Scientist: A phenylalanine on one of the target's helices sits among the binder's own nonpolar side chains. The target is a bacterial DUF3305 domain-containing protein, with this sequence: MKKIELDDFAQQLPDKMPVSVIMEKRPSDNAWVDFTFTAVGVVSGDVSQDGQARKIHQQDGIQQYLYPGLSVQLYVDECESYYHNLMSPKPGCYIVAAEAEDDNEIPKPYLVSLSFDEVHAYLEGDEHVYAVEIPPELYKWTEAFVLTHYVAVKKTKRKLKNWKNQPQENTQ

The starting design is an 82-residue minibinder: MSKSRFFLLPPSPQRQRSLVSFVNQILKLGDFFAEFFGVSKKELYEYALEMVEEFKERLGEPDEELDELIEKLKKAIEEASQ

Here is the predicted structure of the unmutated complex.
């Protein structure tokens, strides 16, 4: 059994968190397409491992589906981007979804990121990118990750930067 | 000292590159960000301008790249105001 002290807190600061994405399908007012699709939320937690989307709401032709089996992976070299996100007017989760084979099916989310730098390339391709507000648990987790790893990495880089002839920097 | 709203650590070349990249994406994808943040494009670009101006102030020395970015943002704000 793990202690609840500081050791437990440190062990409960992982670099990966399970999440589920809530996608929405609604009738379109565009005569060219029957439906439009968007993301409406991200929930933290391990809700399912079978990978199947589950309808959680239906009213007035609007349907919402929960897509489990995803996670947010944090990287130390993305911490500045995470911090920009957390300090933005609306801290967000960015969701990349693959277009389904059937035009009337919701694009399938497969990546959730807290760094727009990580996902902007998908906007230039054929992928769908959505933004939703970050839930409080993910916000606190990401903030702790940035403070723990970004500051520690900076201190390490400062010591290394005292050596001359570091390749390809960086102005000194 | 007074804490920055935008930056956790002091200016550096890496942080400047990250800031410039982010602001250029805001300028390129203004409709996406304005819609998500729930603000006008004018308000969005004003937010980005505050960010760049704070970074420049903390840098404490002239920088041509930041000055060009500031001018670009001011122009975008003017265009969004019409």
């Amino acid at each position: 059994m793990k202690k609840i002290e500081l050791d437990d807190f440190a062990q409960q600061l992982p670099d990966k968190m399970p999440v589920s994405v809530i996608m929405e399908k609604r009738p379109s007012d565009n005569a060219w397409v029957d439906f439009t699709f968007t993301a409406v939320g991200v929930v933290s937690g391990d809700v399912s491992q079978d990978g199947q989307a589950r309808k959680i709401h239906q009213q007035d032709g609007i349907q919402q589906y929960l897509y489990p089996g995803l996670s947010v992976q944090l990287y130390v070299d993305e911490c500045e981007s995470y911090y920009h996100n957390l300090m933005s007017p609306k801290p967000g989760c960015y969701i990349v979804a693959a277009e389904a084979e059937d035009d009337n099916e919701i694009p399938k989310p497969y990546l959730v990121s807290l760094s727009f730098d990580e996902v902007h390339a998908y906007l230039e391709g054929d992928e769908h990118v959505y933004a939703v507000e970050i839930p409080p648990e993910l916000y606190k987790w990401t903030e702790a990750f940035v403070l723990t790893h970004y500051v520690a990495v900076k201190k390490t880089k400062r010591k290394l930067k005292n050596w001359k002839n570091q390749p390809q920097e960086n102005t000194q | 000292m007074s804490k920055s709203r935008f930056f956790l650590l002091p200016p550096s070349p890496q942080r400047q590159r990250s800031l410039v990249s982010f602001v250029n994406q805001i300028l390129k994808l203004g409709d996406f960000f304005a819609e998500f943040f729930g603000v006008s494009k004018k308000e969005l670009y004003e937010y980005a301008l505050e960010m760049v101006e704070e970074f420049k102030e903390r840098l404490g020395e002239p920088d041509e790249e930041l000055d060009e970015l500031i001018e670009k943002l001011k122009k975008a704000i003017e265009e969004a105001s019409q």

Colleague: That is the target's Phe116, touched by the binder's Gln25, Leu29, Phe32 and Phe33. Here, residues numbered below 50 are the binder's, and those from 80 up are the target's. All structures and outcomes are computed, not measured. Each variant is compared with the reference, the best design so far.

Scientist: Take F7L. The binder's Phe7, in a loop, rests against the target's His84.

Colleague: The variant ranks lower. Leu7 finds no stable contact, and the binder shifts, taking Leu29 and Phe32 off Phe116. A flat ring probably suits the histidine better than a branched side chain.

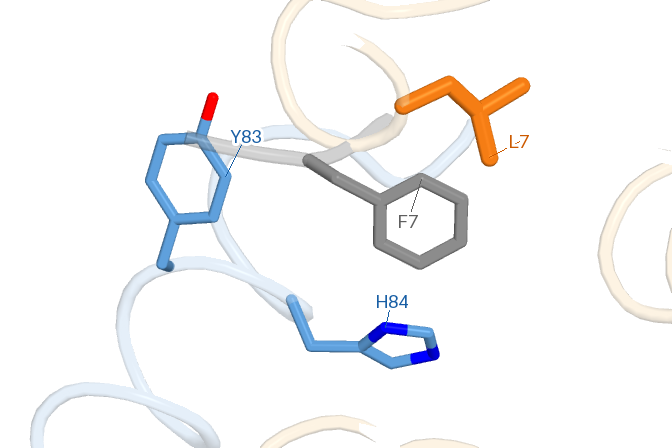
F7L near Tyr83 and His84, with the old side chain gray, the new one orange and target residues blue. Each close-up shows one of several predicted models, with close polar atoms joined by dashes; the discussion ignores those that don't recur across predictions.

Scientist: And Y47L? Tyr47, on the binder's third helix, touches the target's Pro89.

Colleague: The modelled interface deteriorates sharply, and the binder cannot be placed reliably. Aromatic rings stack well on proline, and leucine may be unable to replace that surface.

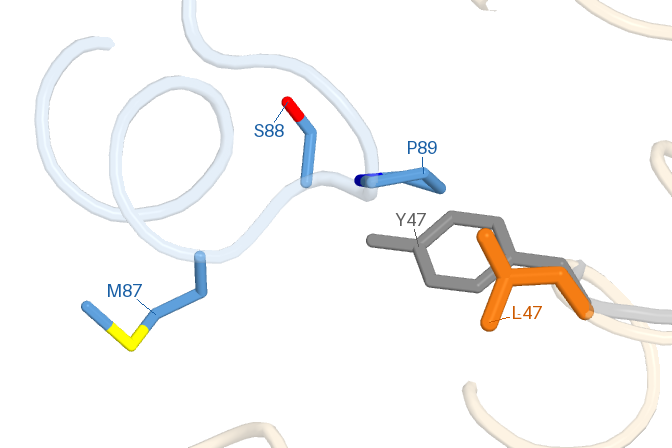
Y47L laid onto the earlier pose, near Met87, Ser88 and Pro89.

Scientist: What about F36I? Phe36, on the second helix, lies against Lys90, Gly92, Ala131 and Val132, with a backbone hydrogen bond to Lys90.

Colleague: It is far inferior by the score, with no dependable pose. Glycine and alanine leave room for a ring to lie close, and the shorter, branched isoleucine likely fills it poorly.

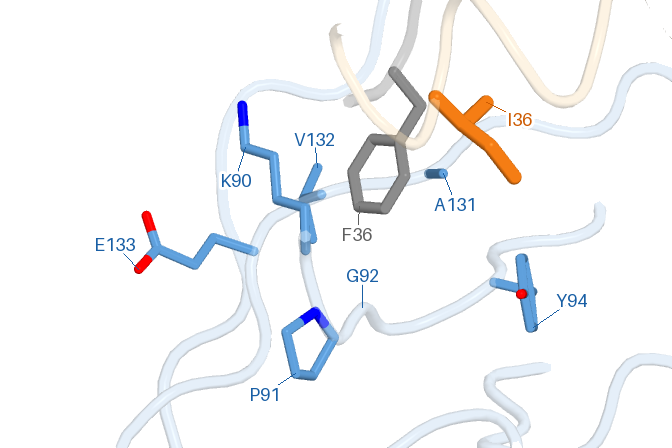
F36I with Lys90, Gly92, Ala131 and Val132.

Scientist: R5V/L8Y changes two loop residues. Arg5 grazes Met87, while Leu8 contacts Tyr83 and Tyr150.

Colleague: The pair is predicted to impair binding. The pose moves, Val5 only brushes Leu147, and Tyr8 has no lasting partner. Phe6 picks up Tyr83, Val146 and Leu147, apparently without making up the loss. Neither substitution can be blamed alone.

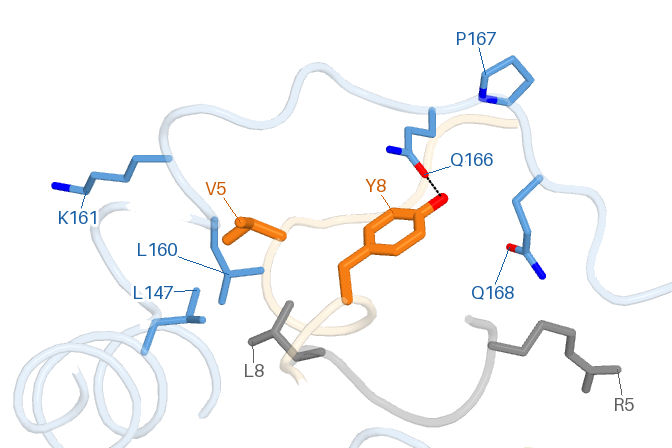
R5V/L8Y near Leu147, Leu160 and Lys161, with the old binder laid onto the new pose.

Scientist: How does F32I fare? Phe32, on the second helix, sits among the target's Tyr94, Phe116, Val129 and Ala131.

Colleague: It ranks much lower, and its placement is uncertain. Isoleucine is hydrophobic too, so this patch seems to need the reach and shape of a ring.

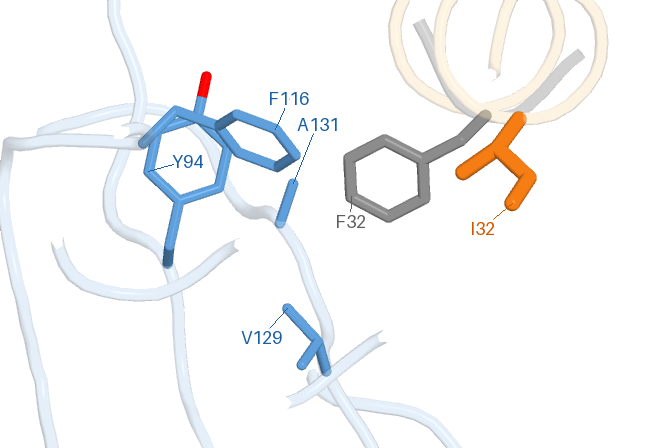
F32I laid onto the earlier pose, with Tyr94, Phe116, Val129 and Ala131.

Scientist: Then L29F. Leu29, in the loop after the first helix, leans on Phe116.

Colleague: The modelled interface improves, and this becomes the reference. Phe29 reaches Leu123 and Glu124, Phe22 gains His84 and Phe116, and Phe32 trades Phe116 for Leu123. The larger side chain plausibly extends the nonpolar cluster along the target's helix.

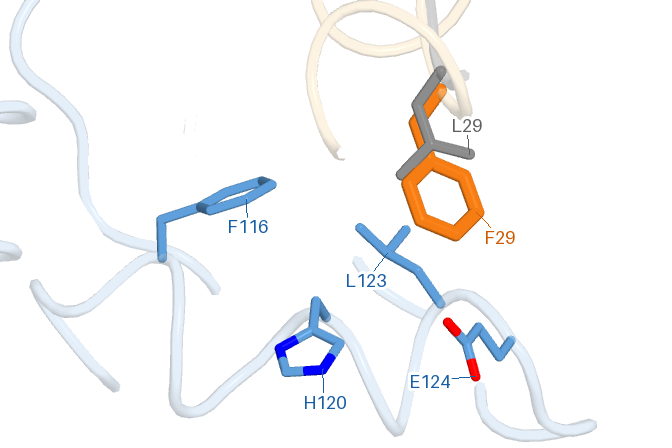
L29F with Phe116, His120, Leu123 and Glu124.

Scientist: What does F37N do? Phe37, on the second helix, covers the target's loop at Ser88, Pro89 and Lys90.

Colleague: It is predicted to impair binding severely. Asn37 hydrogen-bonds to the backbone of Lys90, but the ring's packing is gone. That polar bond probably cannot repay the lost burial.

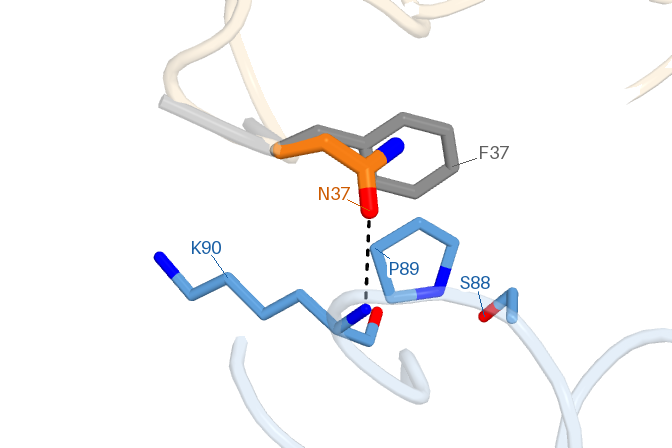
F37N beside Ser88, Pro89 and Lys90.

Scientist: And F6M? The loop residue Phe6 only skims Tyr83.

Colleague: This variant is superior by the score and replaces the reference. Met6 settles against Tyr83, Met87 and Glu143. As the pose adjusts, Leu9 takes over Tyr83 from Leu8, and Gln14 hydrogen-bonds to Glu80. A flexible chain may fit where a rigid ring cannot.

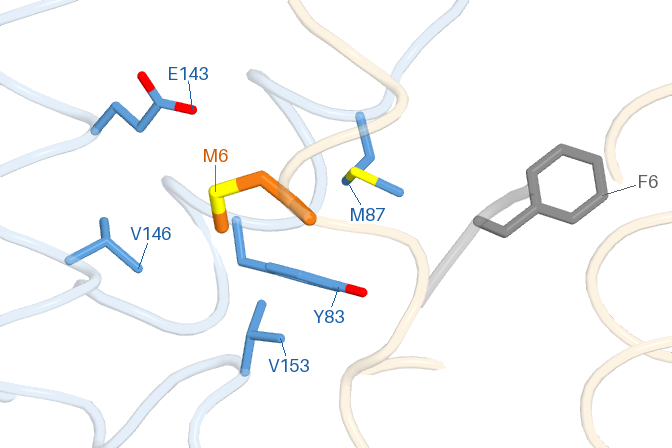
F6M with Tyr83, Met87 and Glu143, the old binder laid onto the new pose.

Scientist: Consider M6Y/F32M. Met6 has the contacts you just described, and Phe32 now spans Tyr94, Phe116, Leu123, Val129, Tyr130 and Ala131.

Colleague: The result is a steep fall in rank. Tyr6 hardly reaches Tyr83 and His84, Met32 keeps only Leu123, and the binder shifts. Both positions lose packing, so either could contribute.

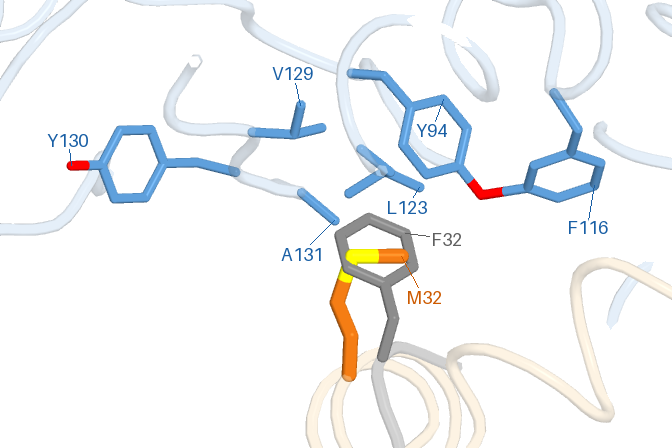
F32M with Tyr94, Phe116, Leu123 and Val129.

Scientist: What about Q25F? Gln25, on the first helix, touches Phe116 and hydrogen-bonds to Asp117.

Colleague: The modelled interface deteriorates badly. Phe25 contacts Phe116, His120 and Leu123, but the Asp117 bond goes, and Phe29 and Phe32 both lose Phe116. The added ring seems to compete with its neighbours while depriving an acidic residue of its partner.

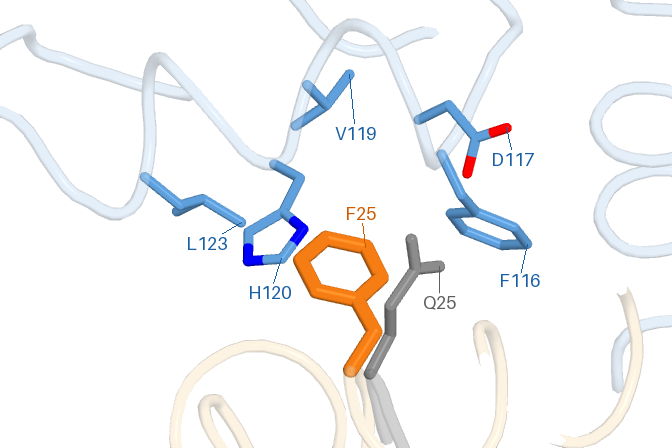
Q25F with Phe116, Asp117, His120 and Leu123.

Scientist: And F32A, at the ring lying between Tyr94, Leu123 and Val129?

Colleague: It is greatly inferior by the score, and no trustworthy pose emerges. A methyl group presumably leaves the patch unfilled, consistent with isoleucine and methionine also being poor stand-ins for the ring.

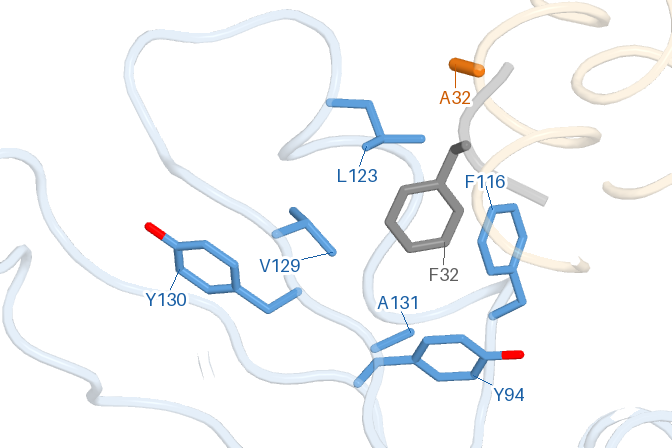
F32A with Tyr94, Phe116, Leu123 and Val129.

Scientist: How about R15F? Arg15, on the first helix, lies along Tyr83 and Tyr150 and hydrogen-bonds to the latter.

Colleague: That ranks far lower. The binder adopts a different pose, with Phe15 against Pro136, Tyr139 and Lys140. Arginine offers both a long packing surface and a hydrogen-bonding tip, and the original position may require both.

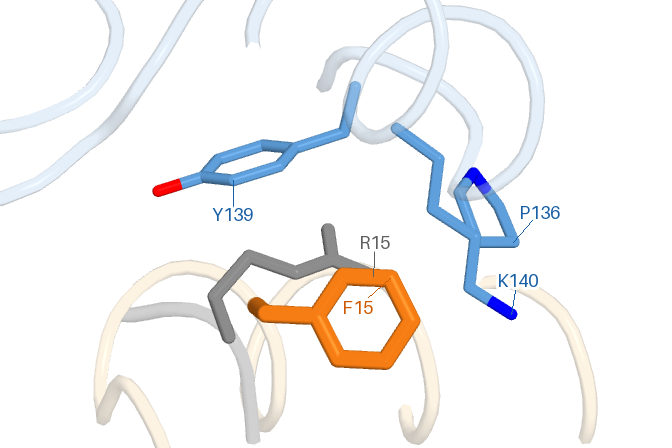
R15F with Pro136, Tyr139 and Lys140, the old binder laid onto the new pose.

Scientist: Then F29V. Phe29 currently touches Phe116, His120, Leu123 and Glu124.

Colleague: Predicted binding is heavily impaired. Val29 retains only Leu123, and the pose slips. With phenylalanine also outranking leucine here, the position appears to reward size and reach.

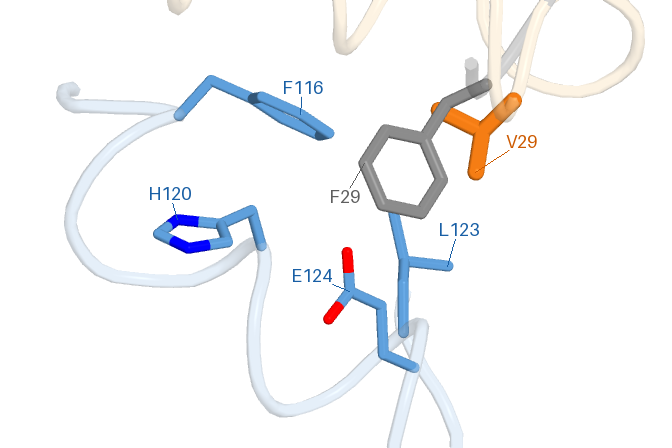
F29V with Phe116, His120, Leu123 and Glu124.

Scientist: What happens with F22E/F36Q? Phe22, on the first helix, meets His84. Phe36 lies across Lys90 to Gly92 and Ala131 to Glu133.

Colleague: The variant drops a long way in rank and has no credible placement. Swapping both rings for polar side chains likely sacrifices buried surface, though their shares cannot be separated.

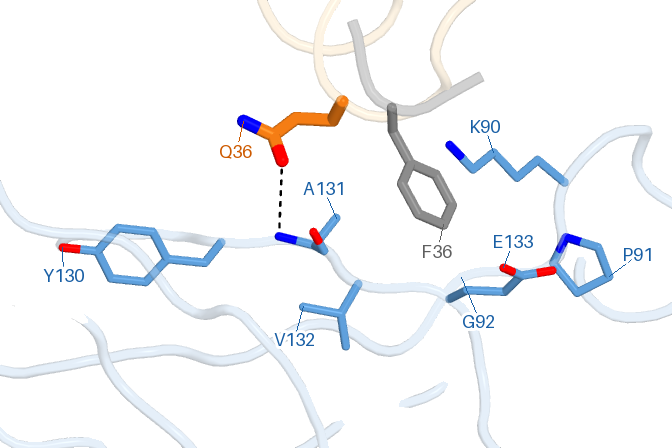
F36Q with Lys90, Gly92, Ala131 and Glu133.

Scientist: And S12Y/R15Y? Ser12, in a loop, has no regular partner, and Arg15 sits against Tyr83 and Tyr150.

Colleague: By the score it is much inferior, and the pose is unresolved. As with phenylalanine, a ring may be a poor replacement for Arg15, but Tyr12 could also be responsible.

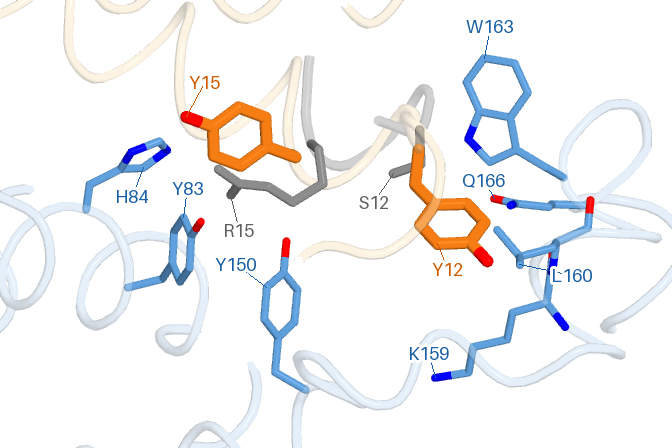
S12Y/R15Y laid onto the earlier pose, near Tyr83, Tyr150 and Trp163.

Scientist: What about Y47D, at the tyrosine touching Pro89?

Colleague: The modelled interface deteriorates greatly. Asp47 makes no persistent contact, and Phe36 loses Pro91 and Glu133. Neither aspartate nor leucine supplies a ring, which may both cover the proline and brace the second helix.

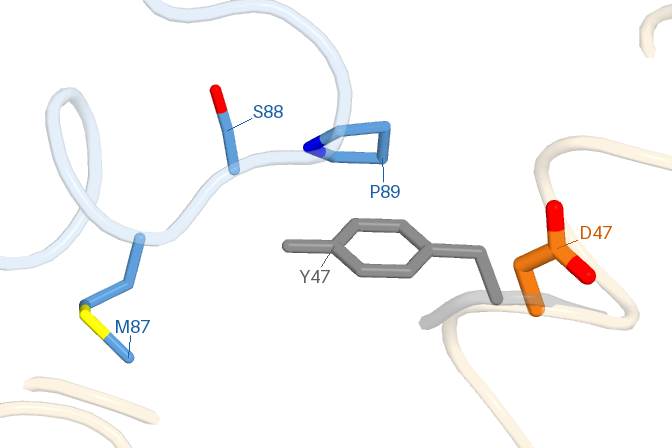
Y47D near Met87, Ser88 and Pro89.

Scientist: Take M6Y/S18N. Met6 rests on Tyr83, Met87 and Glu143. Ser18, on the first helix, touches Glu80 and hydrogen-bonds to His84.

Colleague: It ranks lower. Tyr6 again only grazes Tyr83 and His84, while Asn18 bonds to Glu80 but loses His84, and the binder moves. This fits position 6 disfavoring rings, although Asn18 may share the cost.

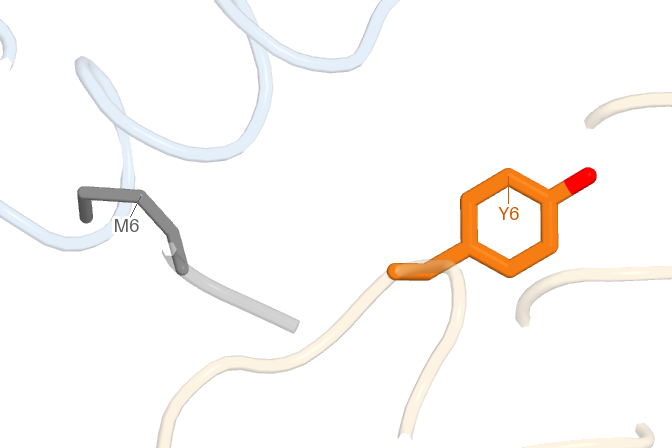
M6Y with the old binder laid onto the new pose and no target residue near enough to draw.

Scientist: And I26M/K28E? Both are on the first helix. Ile26 has no consistent target contact, and Lys28 forms a salt bridge with Glu124.

Colleague: The pair is predicted to improve binding and becomes the reference. Met26 still has no steady partner, and Glu28 puts a like charge beside Glu124. Elsewhere, Met6 gains Val146 and Arg15 forms a salt bridge with Glu80. The local contacts don't explain the gain, and neither substitution can be credited alone.

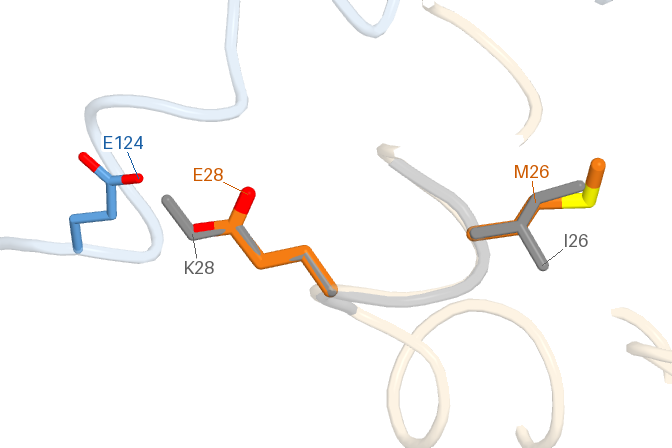
I26M/K28E with the target's Glu124.

Scientist: Which design is best overall?

Colleague: That one, carrying F6M/I26M/K28E/L29F. It ranks far higher than the start, and its interface is confidently predicted. Its sequence is: MSKSRMFLLPPSPQRQRSLVSFVNQMLEFGDFFAEFFGVSKKELYEYALEMVEEFKERLGEPDEELDELIEKLKKAIEEASQ

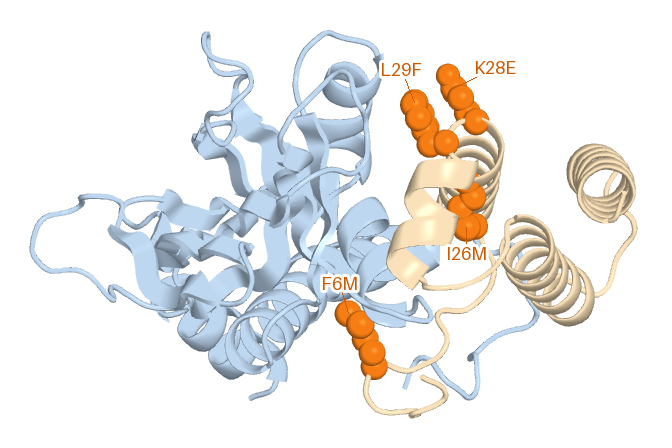
The final complex, with the target pale blue, the binder pale orange and side chains that differ from the start as orange spheres.

Scientist: So what does this target want from a binder?

Colleague: The predictions favor a broad aromatic face. Phe29 and Phe32 cover the patch around the target's Phe116 and Leu123, Phe36 lies over Gly92 and Ala131, and Phe37 and Tyr47 meet the Pro89 loop. Around the target's Tyr83, they favor flexible Met6, with Phe7 retained next to it. They also favor polar side chains facing the acidic residues: Arg15, which pairs with Glu80 while lying along Tyr83 and Tyr150, and Gln25, which bonds to Asp117.

They disfavor smaller or polar replacements for the rings at 29, 32, 36, 37 and 47. They also disfavor new rings at 15 and 25, so adding hydrophobic bulk is no general recipe. The salt bridge to Glu124 appears dispensable, at least alongside Met26.